The target is a putative phage tail assembly chaperone from Alteromonadales.

Target sequence: MKKQLTLTVQDTDYTFLVTTAAYNRLVNASPNNPSGAVIQFLESTVIADHKAALQTLMDEQPAAPQSMGEVLVKHFAPRVEVTLKK

Starting minibinder sequence: SEGVEITTEPSPNDPNKVRVTVEDEEGDTMISEIPLGDYLDPETRASLFEFIVFIFEPKKAQQ

In silico complex, binder last:
Amino acid sequence: MKKQLTLTVQDTDYTFLVTTAAYNRLVNASPNNPSGAVIQFLESTVIADHKAALQTLMDEQPAAPQSMGEVLVKHFAPRVEVTLKK
Amino acid sequence: SEGVEITTEPSPNDPNKVRVTVEDEEGDTMISEIPLGDYLDPETRASLFEFIVFIFEPKKAQQ
């Protein structure tokens, strides 16, 4: 599965191509190194045209990577209600 | 918080990191480490703690 998602941070747009593989890597790496895992998730999924701006944003706004990762995950893999059929 | 408890301690592995433990009411836990600099900055710490709690549920589902 692959979704194109665009986030606006401080009036600048950042576009990401999020895949199931990237999502799984984020979830697997996040316990041991959440800050590093989310940075790599963003850098590996951002479109090339936006990568330099993203890197500058993350250097200047250390709280932004985690917030961006959460929003992307919420839209890529939203929770669905699951019920048992009788 | 909603039945999720966060505790912190100095990392036993790295003096420049903080160990963050998340535990739910069922006793499931997740242990993370974050840079000390991130922990000491209140805005970055809050963002990281929110993310750690957020990722706890899908991580449990993968185990």
């Amino acid at each position: 599965m692959k979704k194109q998602l665009t986030l606006t941070v401080q009036d600048t747009d950042y576009t990401f191509l999020v895949t199931t593989a990237a999502y799984n890597r984020l979830v697997n790496a996040s316990p041991n190194n959440p800050s590093g895992a989310v940075i790599q998730f963003l850098e590996s999924t951002v479109i090339a045209d936006h990568k330099a701006a993203l890197q500058t944003l993350m250097d200047e706004q250390p709280a932004a990577p985690q917030s961006m990762g959460e929003v992307l995950v919420k839209h890529f893999a939203p929770r669905v209600e699951v019920t048992l059929k009788k | 918080s909603e039945g999720v408890e966060i505790t912190t301690e100095p990392s036993p592995n790295d003096p420049n990191k903080v160990r963050v433990t998340v535990e739910d009411e069922e006793g499931d836990t997740m242990i993370s480490e974050i840079p000390l600099g991130d922990y000491l900055d209140p805005e970055t710490r809050a963002s990281l703690f929110e993310f750690i709690v957020f990722i706890f549920e899908p991580k449990k589902a993968q185990q």

All structures and binding effects described here were computed, not measured.

## Candidate 1: positions 6 and 50

The first candidate changed the binder's isoleucine 6 to valine and glutamate 50 to arginine. Ile6, on the first strand, had no lasting target contact, while Glu50, on the second helix, lay against the target's Glu70.

The modelled interface improved, and this candidate became the reference for further mutations. Arg50 formed a salt bridge with Glu70, although it also came near the target's positive Lys74. Val6 stayed out of the interface, so replacing repulsion with attraction was the likelier cause.

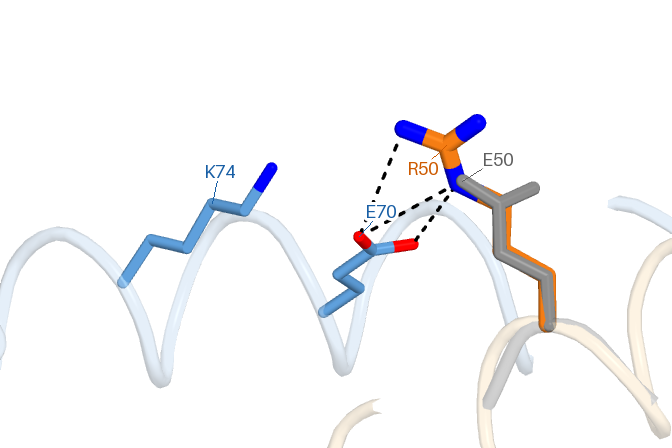
Glutamate 50 to arginine, with the old side chain in gray, the new one in orange, and the target's Glu70 and Lys74 in blue. Throughout, dashed lines are the polar contacts of just the one model drawn; the discussion ignores those that don't recur across predictions.

## Candidate 2: positions 30 and 59

Methionine 30 to isoleucine, on the third strand, was paired with lysine 59 to leucine, on the second helix. Both original residues touched the target's Pro31, and Lys59 also reached its Val27.

The modelled interface deteriorated sharply. The replacements kept those partners, but the binder's Ser47 lost its hydrogen bond to the backbone of target Ala63. The branched side chains may have shifted how the binder sat.

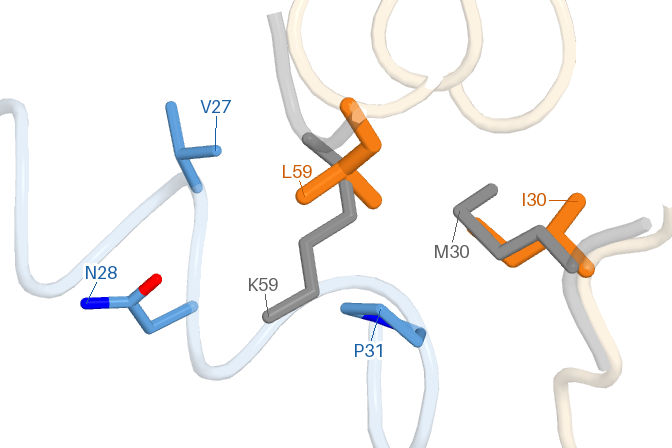
Lysine 59 to leucine and methionine 30 to isoleucine, beside target Val27, Asn28 and Pro31.

## Candidate 3: positions 17 and 57

Next came lysine 17 to leucine and glutamate 57 to lysine. Lys17, on the second strand, made no regular contact, whereas Glu57, on the second helix, rested against the target's Arg79.

A large deterioration followed, and the modelled complex had no dependable arrangement. A lysine near Arg79 might have been repelled, or Leu17 might have disturbed the binder's fold.

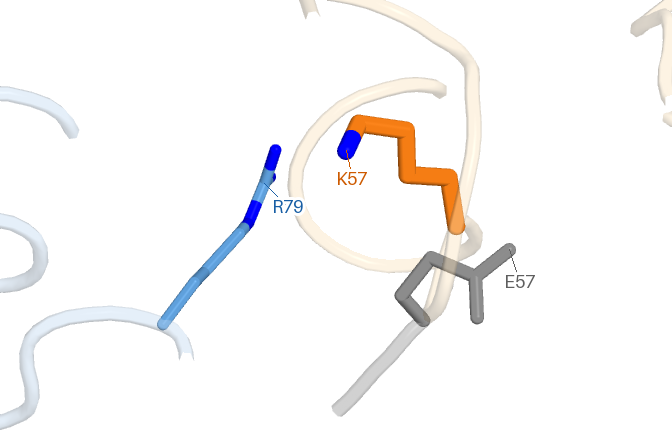
Glutamate 57 to lysine, with target Arg79.

## Candidate 4: positions 51 and 55

This candidate took phenylalanine 51 to threonine and isoleucine 55 to valine, both on the second helix. Phe51 sat among the target's Leu26, Pro34, Val38, Gln66 and Glu70, and Ile55 met its Val27 and Ser30.

The modelled interface deteriorated severely, leaving the binder's placement uncertain. The smaller side chains probably left a largely nonpolar patch poorly filled.

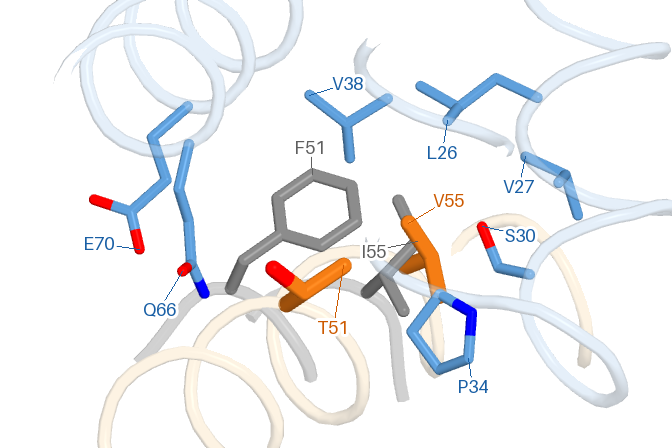
Phenylalanine 51 to threonine and isoleucine 55 to valine, among target Leu26, Val27, Ser30, Pro34 and Val38.

## Candidate 5: positions 30 and 43

Methionine 30 to leucine accompanied glutamate 43 to threonine. Met30 leaned on the target's Pro31, and Glu43, early in the second helix, on its Ala63.

The pair made the modelled interface deteriorate. Leu30 still met Pro31, but Thr43 only grazed Ala63. The binder's Glu33 gained a backbone hydrogen bond to Pro31, while its Ser32 lost contact with target Pro34 and its Ser47 lost the bond to Ala63. This suggested an unfavorable shift in seating, which either mutation could have caused.

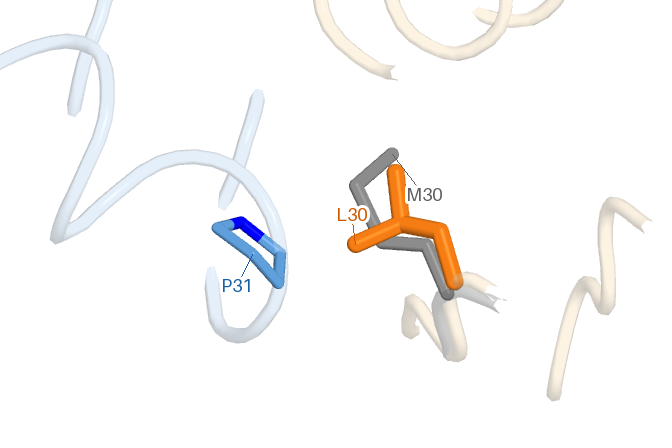
Methionine 30 to leucine, next to target Pro31.

## Candidate 6: positions 57 and 58

Two helix neighbors changed together, glutamate 57 to lysine and proline 58 to leucine. Glu57 had touched the target's Arg79, and Pro58 its Val27.

The modelled interface improved greatly, and both mutations joined Val6 and Arg50 in the reference. Lys57 had no persistent partner, but Leu58 settled against the target's Tyr23, to which the binder's Gln62 now hydrogen-bonded. Binder Glu33 formed a backbone hydrogen bond with target Asn32, and binder Ile55 reached target Pro31. Some packing was lost, including that of binder Phe51 on target Leu26. Proline lacks the amide hydrogen that helices use, so leucine plausibly steadied the helix while offering more nonpolar surface.

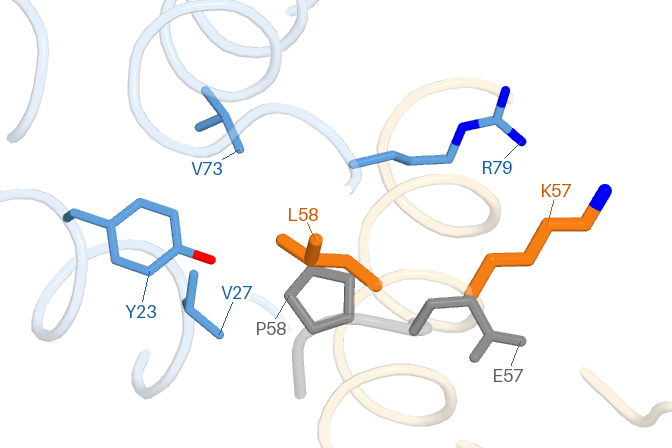
Proline 58 to leucine and glutamate 57 to lysine, with target Tyr23, Val27, Val73 and Arg79.

## Candidate 7: positions 51 and 54

The mutations were phenylalanine 51 to methionine and phenylalanine 54 to valine. In the reference, Phe51 contacted the target's Ser30, Pro34, Val38 and Gln66, and Phe54 lay along its Glu70, Val73 and Lys74.

Without the rings, the modelled interface deteriorated badly and no reliable binding mode emerged. Both replacements were hydrophobic, so size and shape probably mattered at one or both sites.

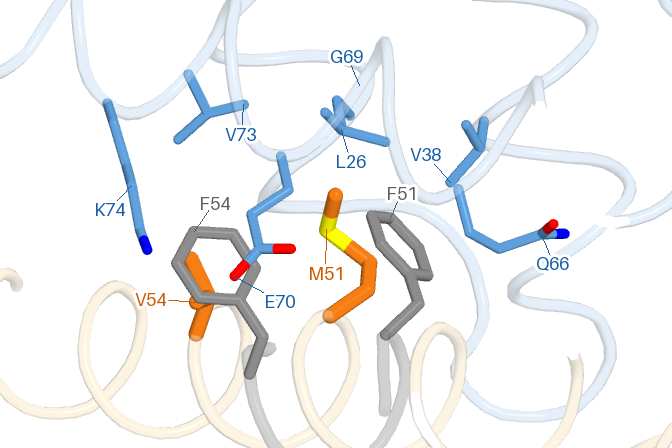
Phenylalanine 51 to methionine and phenylalanine 54 to valine, near target Val38, Gln66, Glu70, Val73 and Lys74.

## Candidate 8: positions 48 and 50

Leucine 48 to glutamine was combined with arginine 50 to aspartate. Leu48, on the second helix, nestled against the target's Pro34, Ser35 and Gln66, while Arg50 paired with its Glu70.

The modelled interface deteriorated so much that its contacts could not be trusted. Burying a polar amide and bringing an acid back toward Glu70 were both plausible costs.

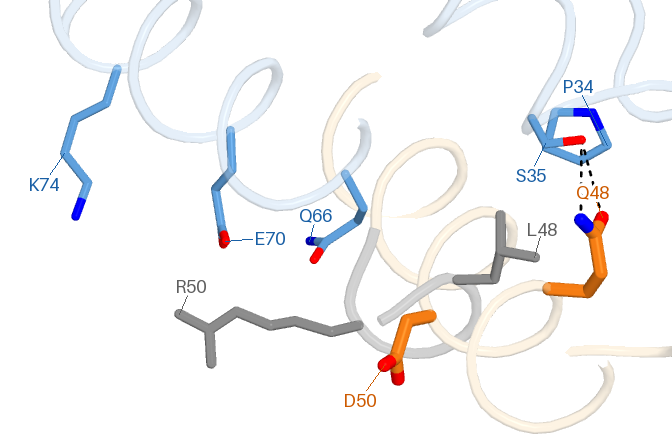
Leucine 48 to glutamine and arginine 50 to aspartate, with target Pro34, Ser35, Gln66, Glu70 and Lys74.

## Candidate 9: positions 31 and 50

Arginine 50 to aspartate returned, now with isoleucine 31 to glutamate. Arg50 bridged to the target's Glu70, and the binder's Ile31, on the third strand, only brushed target Pro31 and Asn32.

Here the modelled interface deteriorated, though less drastically. Asp50 hardly reached Glu70, and Glu31 stayed marginal at Pro31. The binder's Phe51 regained target Leu26, but the missing salt bridge probably outweighed that.

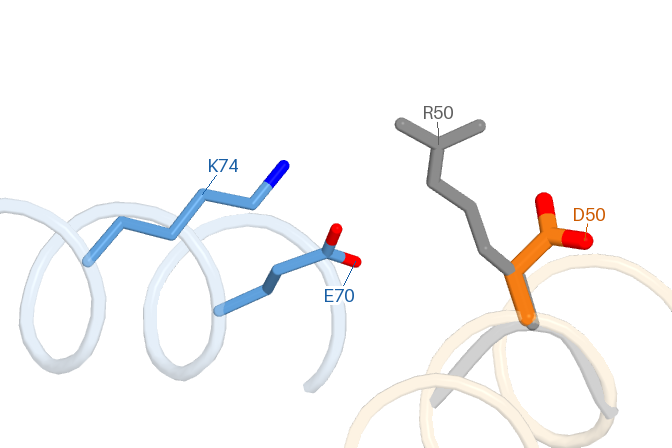
Arginine 50 to aspartate, beside target Glu70 and Lys74.

## Candidate 10: positions 5 and 57

This candidate changed glutamate 5 to threonine, on the first strand, and lysine 57 back to glutamate. Neither residue had consistently touched the target.

The modelled interface was essentially unchanged, and the reference stayed. Neither replacement found a steady partner. Lys57 thus seemed dispensable, which pointed to Leu58 as the source of the gain in candidate 6.

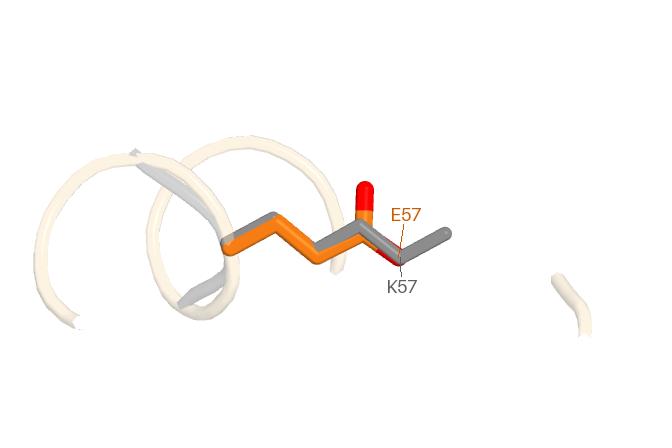
Lysine 57 to glutamate, with no target residue near enough to draw.

## Candidate 11: positions 30 and 51

Methionine 30 to valine came with phenylalanine 51 to lysine. Met30 covered the target's Pro31, and Phe51 occupied the patch around its Pro34 and Val38.

The result was a steep deterioration of the modelled interface, with no clear docking position. A charge in that nonpolar patch was the likely problem, although the shorter Val30 may have contributed.

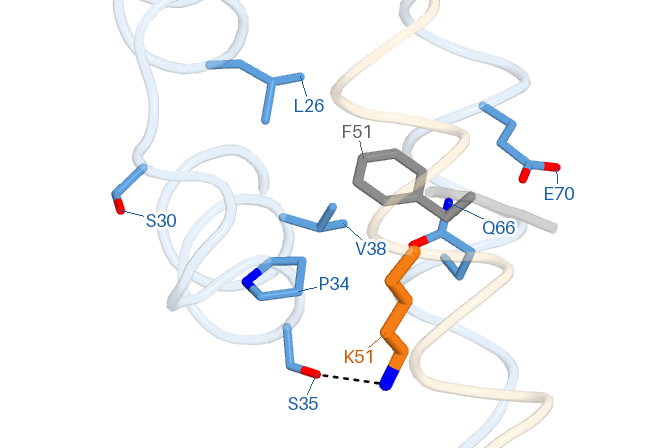
Phenylalanine 51 to lysine, among target Leu26, Ser30, Pro34, Val38 and Gln66.

## Candidate 12: positions 50 and 51

Arginine 50 to glutamate and phenylalanine 51 to arginine altered adjacent residues, the first paired with target Glu70 and the second set against target Pro34 and Val38.

The modelled interface deteriorated heavily, and its geometry became doubtful. The pair presumably restored the repulsion with Glu70 while putting a charge where the ring had been.

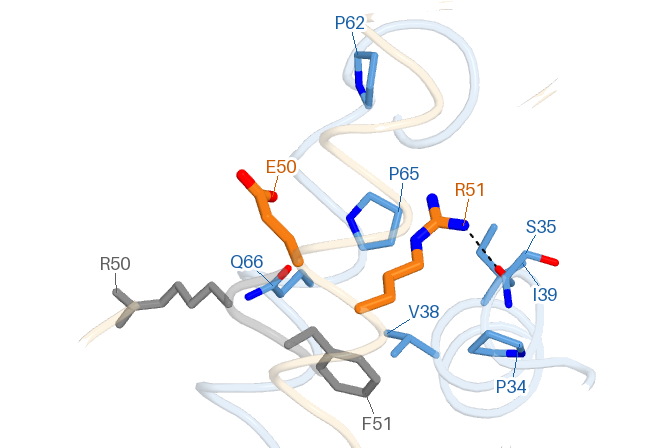
Phenylalanine 51 to arginine and arginine 50 to glutamate, near target Pro34, Ser35, Val38 and Gln66.

## Candidate 13: positions 32 and 51

Serine 32 to valine was tried with phenylalanine 51 to glutamate. The binder's Ser32 hydrogen-bonded to the backbone of target Pro31 and, like Phe51, touched target Pro34.

The deterioration in the modelled interface was large, and the binder could not be placed with confidence. Valine has no hydroxyl for hydrogen bonding and a carboxylate is costly to bury, so both mutations may have hurt.

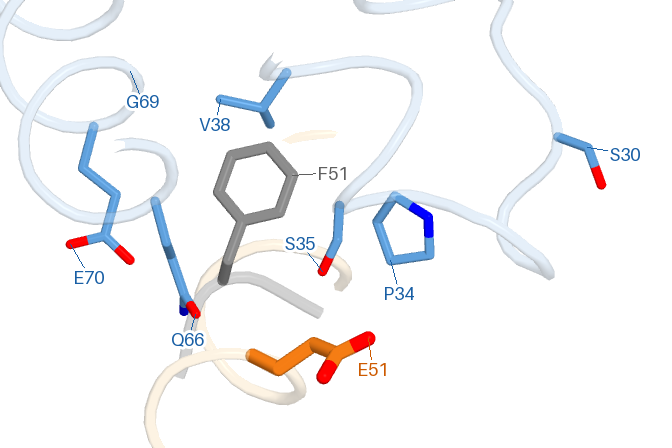
Phenylalanine 51 to glutamate, with target Ser30, Pro34, Val38, Gln66 and Glu70.

## Candidate 14: positions 34 and 52

The next pair was isoleucine 34 to arginine and isoleucine 52 to valine. Binder Ile34, on the third strand, lightly touched the target's Pro34, which Ile52 contacted more fully from the second helix.

The modelled interface deteriorated greatly, with no trustworthy contacts left to explain why. Adding charge and trimming bulk may have upset the packing of strand and helix around that proline.

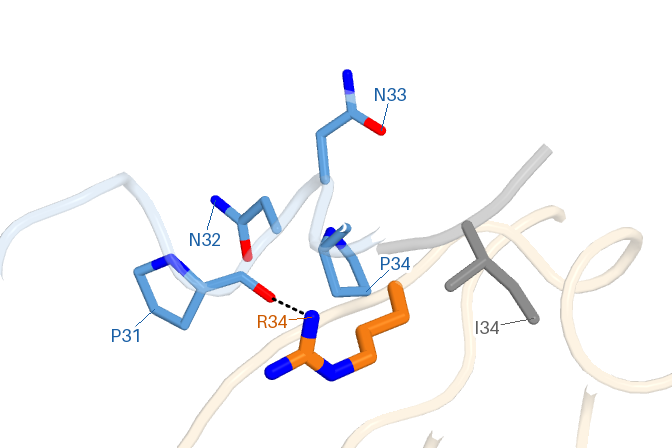
Isoleucine 34 to arginine, beside target Pro31, Asn32, Asn33 and Pro34.

## Candidate 15: positions 30 and 55

Methionine 30 to phenylalanine was joined by isoleucine 55 to glutamine. Both original residues lay against the target's Pro31, and Ile55 also met its Ser30.

These mutations caused the modelled interface to deteriorate sharply and left its orientation unresolved. The ring may have crowded Pro31, or the amide may have covered it poorly.

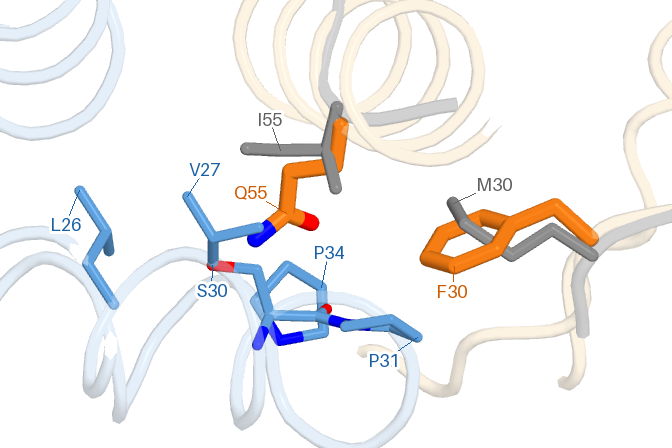
Isoleucine 55 to glutamine and methionine 30 to phenylalanine, laid onto the reference's pose, with target Val27, Ser30, Pro31 and Pro34.

## Candidate 16: positions 33 and 43

This candidate took glutamate 33 to aspartate and glutamate 43 to phenylalanine. Glu33 shared a backbone hydrogen bond with the target's Asn32, and Glu43 rested on its Ala63.

The modelled interface deteriorated. Asp33 merely skimmed the target from Pro31 to Pro34, without the hydrogen bond, and Phe43 scarcely met Ala63. Since the lost bond involved only backbone atoms, the strand had probably shifted.

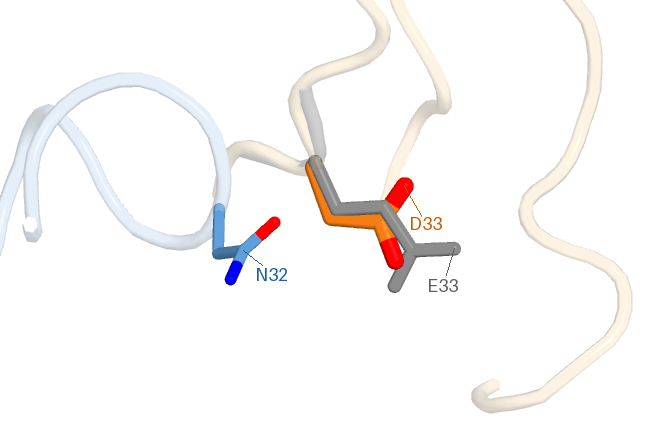
Glutamate 33 to aspartate, next to target Asn32.

## Candidate 17: positions 54 and 55

Phenylalanine 54 to lysine was paired with isoleucine 55 to alanine. Phe54 spanned the target's Glu70, Val73 and Lys74, while Ile55 contacted its Ser30 and Pro31.

The modelled interface deteriorated severely and gave no credible placement. Lost nonpolar surface was the likely reason, perhaps compounded by repulsion from Lys74.

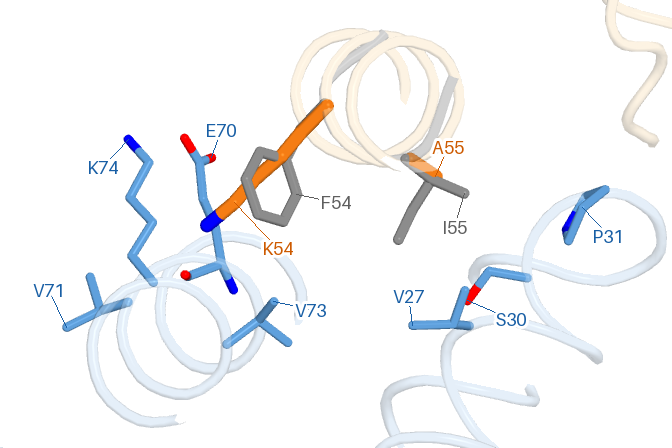
Phenylalanine 54 to lysine and isoleucine 55 to alanine, laid onto the reference's pose, with target Ser30, Pro31, Glu70, Val73 and Lys74.

## The final design and what the predictions favor

Candidate 6 was the best design overall, with a modelled interface greatly improved over the start. It carried isoleucine 6 to valine, glutamate 50 to arginine, glutamate 57 to lysine and proline 58 to leucine.

Final sequence: SEGVEVTTEPSPNDPNKVRVTVEDEEGDTMISEIPLGDYLDPETRASLFRFIVFIFKLKKAQQ

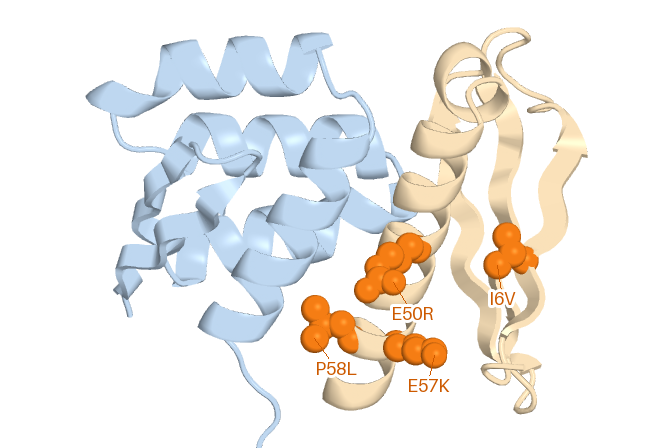
The final complex, with the target in pale blue, the binder in pale orange, and side chains that differ from the start as orange spheres.

The predictions favored a binder helix with a bulky nonpolar face. Leu48, Phe51 and Ile52 gathered around the target's Pro34, Phe54 lay by its Val73, and Ile55 covered its Ser30 and Pro31. Every candidate replacing Phe51 fared far worse, although each carried a second mutation. Beside this core, the preferred designs had arginine at 50, facing target Glu70, and a helix-compatible leucine at 58, against target Tyr23.

On the binder's third strand, the predictions favored keeping the flexible Met30, the small hydrogen-bonding Ser32, and the backbone bond from Glu33 to target Asn32. The better designs also preserved the bond from binder Ser47 to target Ala63, while binder positions 5, 6 and 57 appeared tolerant. The results argued against an acid at 50, a proline at 58, and smaller, polar or charged side chains on the nonpolar face.